# Side-chain substitutions in a minibinder against an SH3 domain-containing protein

The binder covers a target surface of tryptophans and tyrosines, bordered by polar loops. The target is an SH3 domain-containing protein from Bacillota, and the binder is an 82-residue miniprotein.

Target sequence: MNYRVIEAHQSNYPKPITIKKGAKLKVGNKYNGPDDWENWRYCYTLDNEMNGWVPEQLLAIEDGHGTILEDYTAKELNVEKDEIVEGMRELNGWLWCVKLTERDEGWLPKEKLINC

Starting binder: MRRFITYPQLPSRRRRKAPELTPELQAKIDEALEEILEESDDYDYIPVFIYEEDDGSPAFYVEAPSDGGEFELPYSYSEADQ

Predicted complex (target, then binder):
Amino acid sequence: MNYRVIEAHQSNYPKPITIKKGAKLKVGNKYNGPDDWENWRYCYTLDNEMNGWVPEQLLAIEDGHGTILEDYTAKELNVEKDEIVEGMRELNGWLWCVKLTERDEGWLPKEKLINC
Amino acid sequence: MRRFITYPQLPSRRRRKAPELTPELQAKIDEALEEILEESDDYDYIPVFIYEEDDGSPAFYVEAPSDGGEFELPYSYSEADQ
């Protein structure tokens, strides 16, 4: 489904965590903070090379460790207002998008998009 | 073992801004970090999550994961609780 960007977005991650299905991770505590944190866990790769926020739905958690259930990256797209993107999948208010004229893919906050 | 104090960005889909890191807030963060490091130097990263409560009050949470698990939540701070 196609979306129009209604607010520009720039990636916050110069090195987004990127992990393959089945990888084991250290999984941070479940926060009692703001409501939009409750569906995320901060994770750390066992080699200590990467860390980042992972949707809790993608984790099988045992104590302070977990296994990622599918390939995942925290990569975000850089987009300008009025760009058109194709939305593929939504998790926790973020939409995995593909730029129509390029093969660049990544997450965008759905609040910055409108269905068209 | 190397240790890095990091300030990760929040997973917010909304425009929640990190509060300004005032010297007073930094001092509270430093106090929490001293307590964490008093008992162990076995951490690679110590992330500090700075955020804003629903009423706009600054807050932070410190986590220091180790090989055996994660740090317990006694290192939370909120100005709303003052």

All structures and binding outcomes here are computer predictions, not measurements. Each trial alters the best binder so far, called the reference, and is compared with it.

## Y45→I

Binder Y45 rests against target N48 and hydrogen-bonds to its backbone. True or false: isoleucine here weakens predicted binding?

False; it barely shifts. I45 only grazes target Y44, N48 and N51, so the tyrosine's hydrogen bond seems dispensable.

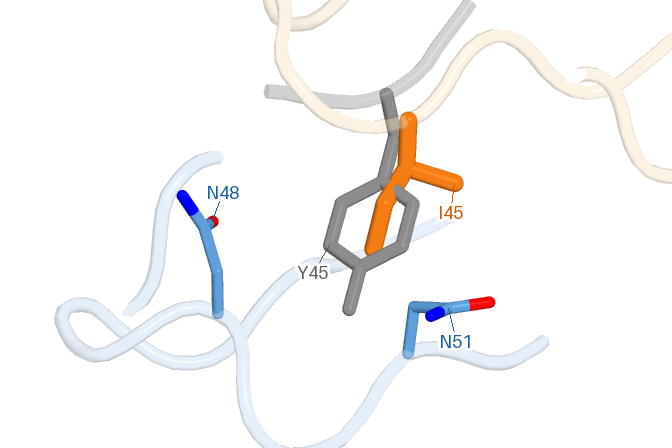
Y45→I beside target N48 and N51, with the old side chain gray, the new one orange and target residues blue. Here and below, any dashes link polar atoms that lie close in one sampled model; some don't hold up in repeat predictions, and the text doesn't count them.

## P47→E

Binder P47, in the second strand, lies against target Y44. Does glutamate help or harm predicted binding?

It harms it. E47 hydrogen-bonds to target N29 and Y44, but the binder shifts and loses loop contacts with target D36, W40 and G93. The new bonds may not repay those losses.

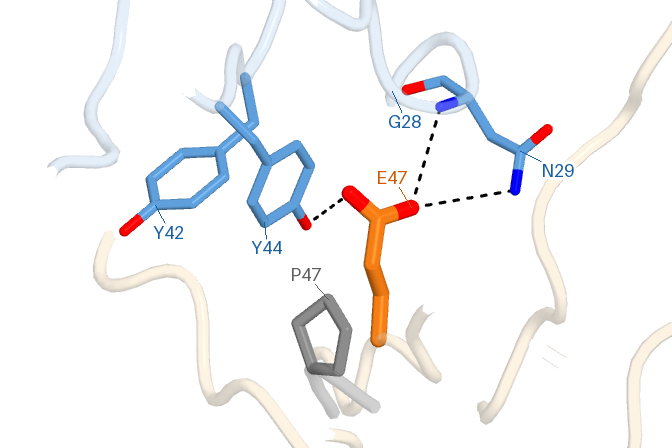
P47→E with target N29, Y42 and Y44.

## A18→Q + Y45→I + E70→V

Binder loop residues A18 and E70 have no lasting contacts, while Y45 meets target N48. Might these substitutions make a weaker binder?

A stronger one, in fact, by prediction, and it becomes the reference. I45 lies against target Y44, and V70 against target V27, G28 and Y44. Since Y45→I alone was neutral, valine's nonpolar contact is a plausible contributor, though it is not tested separately.

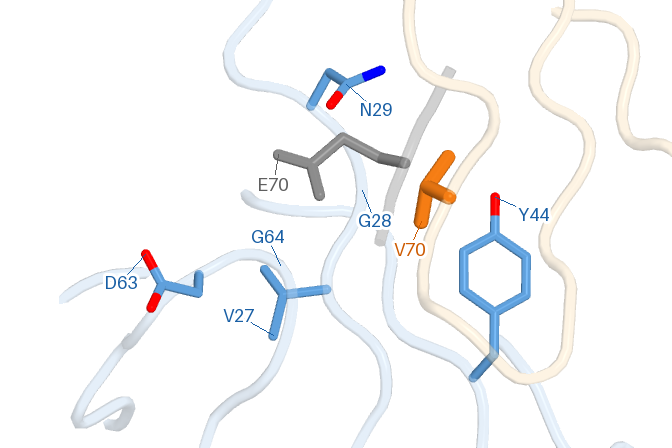
E70→V with target V27, G28 and Y44.

## P65→Y

Binder P65, in the third strand, touches target Y44. Does the tyrosine variant gain or lose affinity?

It loses predicted affinity. Y65 reaches target G28 and Y44, but the binder moves and its P47 leaves Y44. The larger ring may crowd this arrangement.

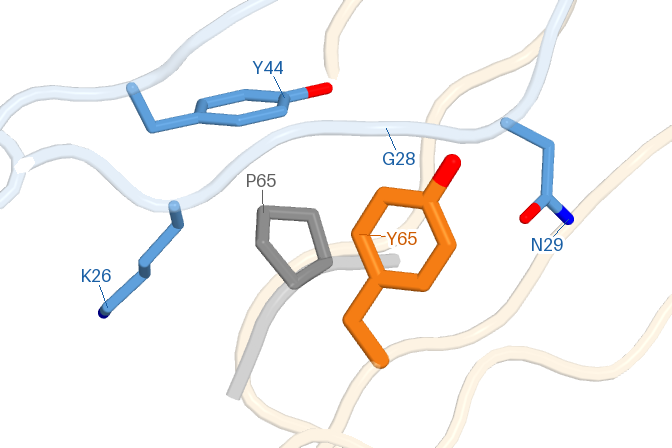
P65→Y with target K26, G28 and Y44.

## P47→I

Binder P47 still rests on target Y44. Can an isoleucine variant out-bind the reference?

No, the prediction is a tie. I47 touches target Y42 and Y44, while binder D44 loses its hydrogen bond to target N48, perhaps offsetting the added contact.

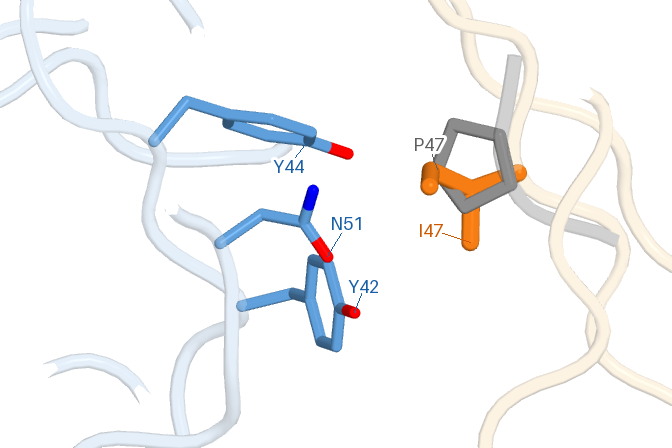
P47→I with target Y42, Y44 and N51.

## E63→L

Binder E63, in the third strand, hydrogen-bonds to target Y44 and the backbone of N29. True or false: leucine weakens predicted binding?

True, and greatly. No reliable bound arrangement emerges. Leucine's side chain cannot accept hydrogen bonds, so the substitution probably removes a polar anchor.

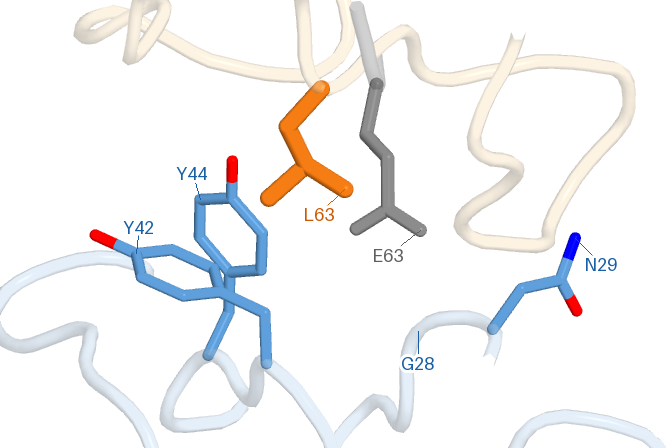
E63→L with target G28, N29 and Y44.

## L10→W + P47→M + E63→D

Binder L10 touches target W37, P47 touches target Y44, and E63 bonds to target N29 and Y44. Does this combination help or harm?

Neither, really, in predicted binding. W10 and M47 reach more target aromatics, and binder D63 keeps a bond to N29. Hydrogen bonds to target Y31 and N48 disappear, so gains and losses may cancel.

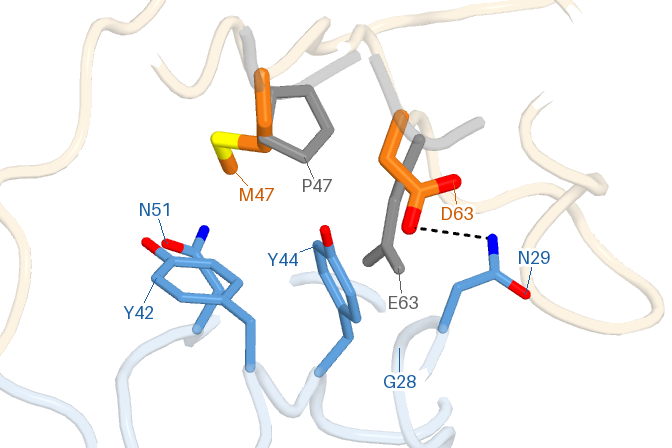
E63→D and P47→M with target N29, Y42, Y44 and N51.

## Y61→L + E63→D + P74→L

Binder Y61 lies against target Y31, E63 bonds to target N29 and Y44, and P74 has no lasting contact. Would these substitutions weaken binding?

No, predicted binding is equivalent. L61 touches target Y31 and W37, and binder D63 bonds to target N29 and Y31. The shorter acid appears to preserve the anchor in this setting.

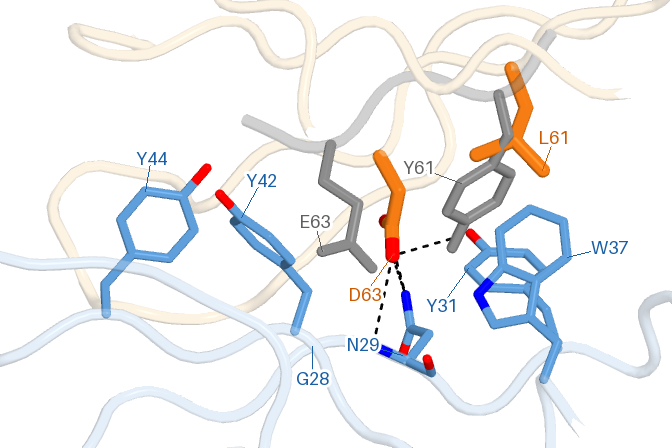
E63→D and Y61→L with target N29, Y31 and W37.

## R3→Y + P47→S + P65→Y

Binder R3 has no stable contact, and both prolines touch target Y44. Is affinity gained or lost?

Predicted affinity is gained, and this becomes the reference. The binder shifts, with S47 hydrogen-bonding to target Y44, while Y65 lies against target K26 and bonds to target H65. Y3 makes no lasting contact. P65→Y alone was harmful, so its companions matter; perhaps the small serine lets the ring settle elsewhere.

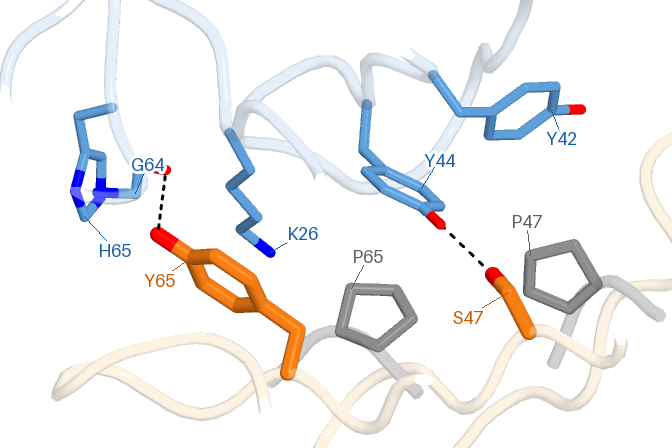
P65→Y and P47→S with target K26, Y44 and H65.

## E63→R

Binder E63 now touches target N29 and bonds to its backbone. Can an arginine variant out-bind the reference?

No, its predicted binding falls far short. R63 also bonds to that backbone, but the binder shifts, losing loop contacts with target N12, Y13 and W53. A long, positive side chain seems unsuited to this site.

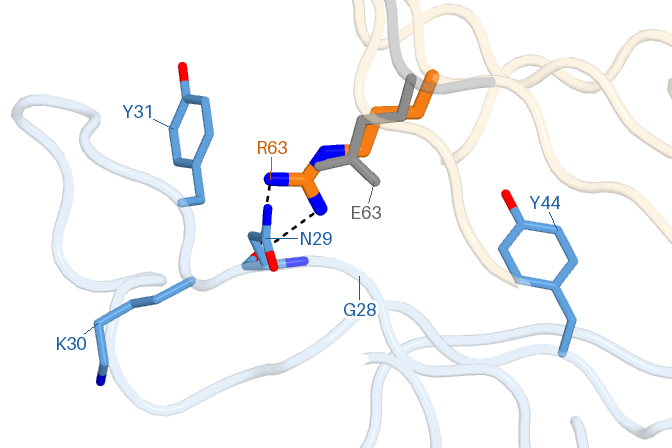
E63→R with target N29, K30 and Y31.

## L10→Y + R13→W + Y51→I

Binder L10 touches target Y31, W37 and W53, R13 forms a salt bridge with target E111, and Y51 meets target P34. True or false: replacing all three weakens predicted binding?

False; it hardly changes. Y10 keeps only W37, W13 grazes target D36 and E111, and I51 meets Y31. New contacts elsewhere, including binder V70 with target D63 and G64, may compensate.

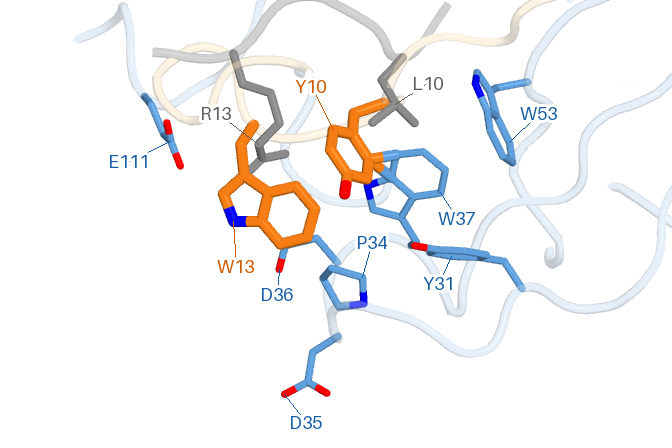
R13→W and L10→Y with target D36, W37, W53 and E111.

## Y51→A

Binder Y51, in the second strand, rests on target P34. Does alanine help or harm?

It harms predicted binding. A51 only brushes target Y31, and binder L10 loses contacts with target N12 and W53. Isoleucine was tolerated in combination, so bulk may matter more than the ring itself.

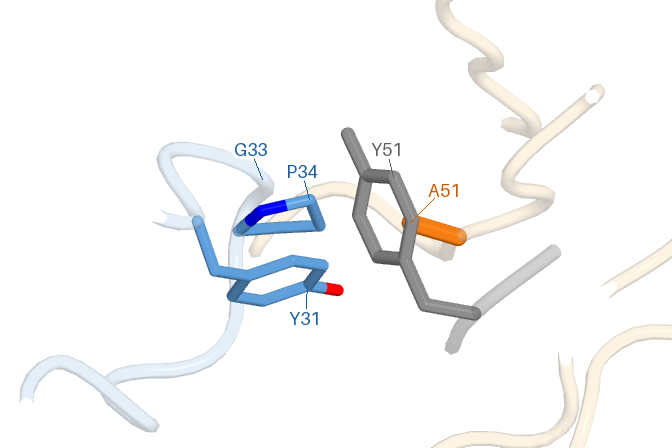
Y51→A with target Y31, G33 and P34.

## F4→T

Binder F4, in the first strand, only skims target N48. Might threonine make the binder weaker?

Not weaker but stronger, as modelled, and T4 joins the reference. It too only skims N48, so the contacts do not explain the gain.

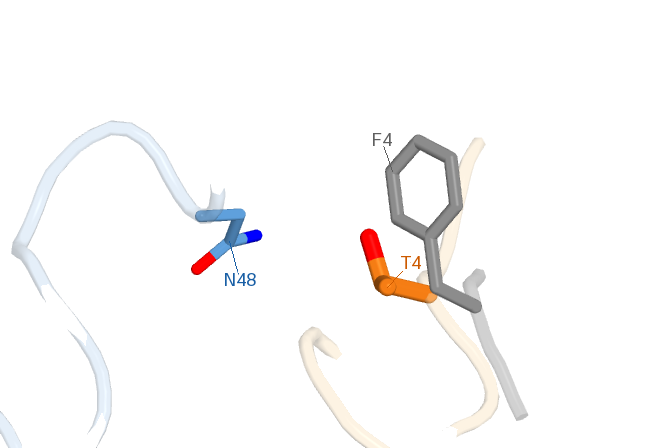
F4→T with target N48.

## S57→T

Binder S57, in the third strand, has no lasting target contact. Does threonine bring a gain or loss of affinity?

A large predicted loss. T57 makes no lasting contact either, and small contact changes elsewhere hardly explain the drop. Its branched side chain might disturb the binder's own fold.

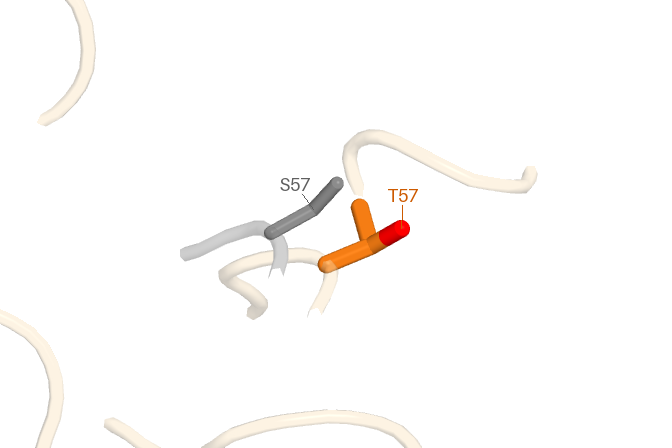
S57→T, with no target residue near enough to draw.

## F71→I

Binder loop residue F71 lightly touches target N29. Can isoleucine here beat the reference?

No, it falls short in predicted binding. I71 has no stable target contact, and binder I45 loses target K26. The ring may help seat this region, although its light contact offers little evidence.

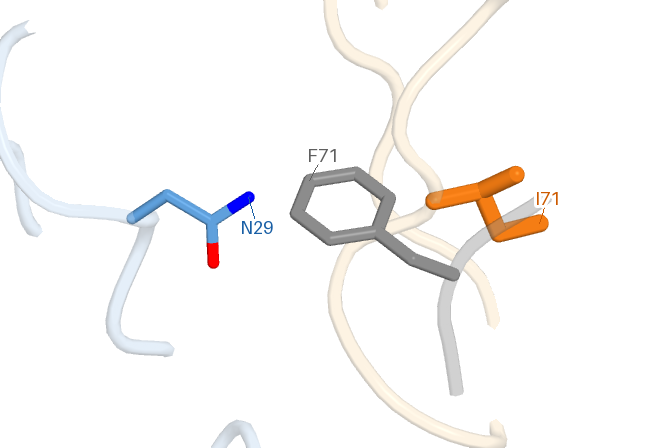
F71→I with target N29.

## D54→E

Binder loop residue D54 grazes target P34. True or false: glutamate weakens predicted binding?

False, it strengthens it, and E54 is carried forward. It has no lasting target contact, and binder Y61 leaves target Y31. Neither change accounts for the improvement.

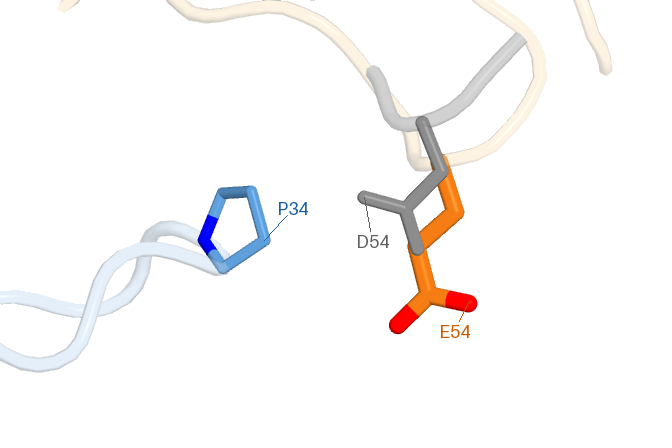
D54→E with target P34.

## F49→T

Binder F49, in the second strand, sits among target Y31, Y42 and W53. Does threonine help or harm?

It severely harms predicted binding. T49 retains only Y31, and contacts elsewhere rearrange. A small polar side chain probably cannot fill this aromatic site.

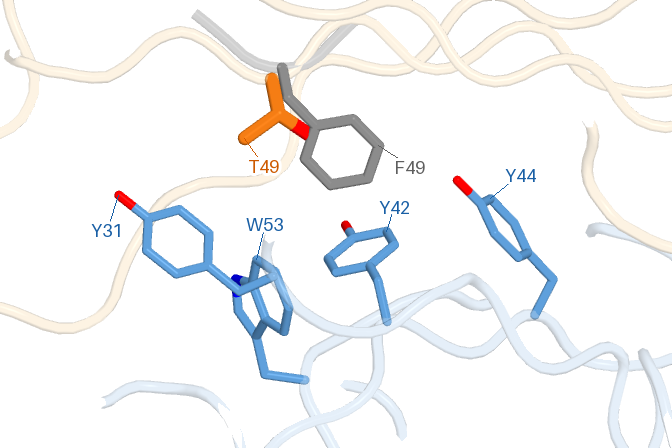
F49→T with target Y31, Y42 and W53.

## R14→K + E63→K + F71→H

Binder R14 has no stable contact, E63 bonds to target N29, and F71 now lies across target K26, V27, G28 and Y44. Would these substitutions make a weaker binder?

Yes, far weaker by prediction, with no dependable bound arrangement. Charge reversal at binder position 63 is a likely contributor, given the arginine result, but the three effects cannot be separated.

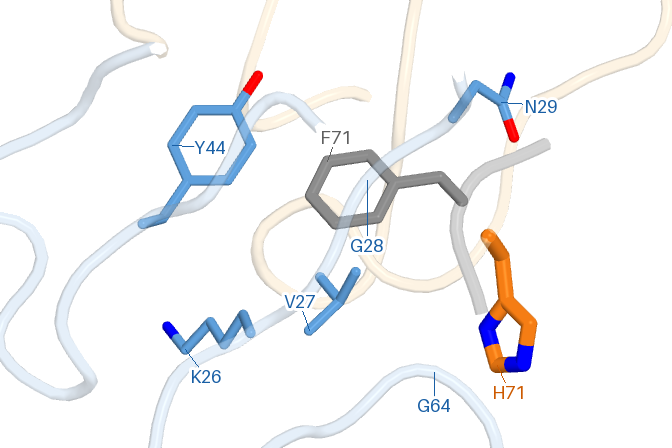
F71→H with target K26, V27, G28 and Y44.

## The resulting binder and the target's preferences

The best design carries R3→Y + F4→T + A18→Q + Y45→I + P47→S + D54→E + P65→Y + E70→V. Its predicted binding is far stronger than the starting binder's, and its interface is modelled with confidence.

Final binder: MRYTITYPQLPSRRRRKQPELTPELQAKIDEALEEILEESDDYDIISVFIYEEEDGSPAFYVEAYSDGGVFELPYSYSEADQ

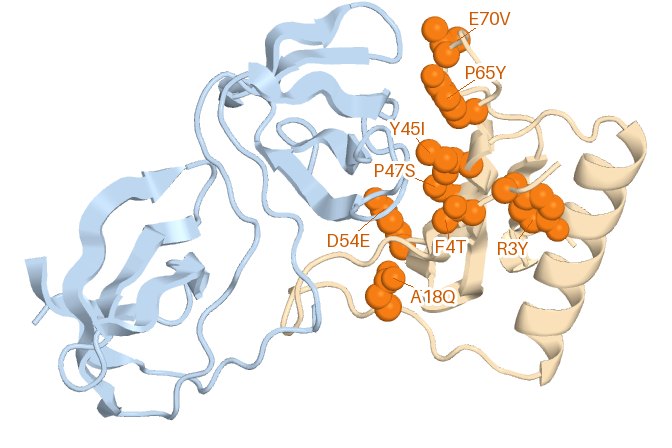
The final complex, with the target pale blue, the binder pale orange and side chains that differ from the start as orange spheres.

The predictions favor two anchors on the binder: phenylalanine at 49 among target Y31, Y42 and W53, and an acid at 63 bonding to target N29. They also favor bulk at binder position 51 and phenylalanine at 71, while binder L10 and P11 cover the target's tryptophans.

Around target K26 and Y44, the favored arrangement has nonpolar I45, small polar S47 and aromatic Y65 on the binder, with V70 against target D63 and G64. These arrived in combinations, and tyrosine at 65 was unfavorable alone.

The predictions argue against leucine or a positive charge at binder position 63, glutamate at 47, and small side chains at 49 or 51. They also prefer binder T4, E54 and S57, showing that positions with little target contact can still matter.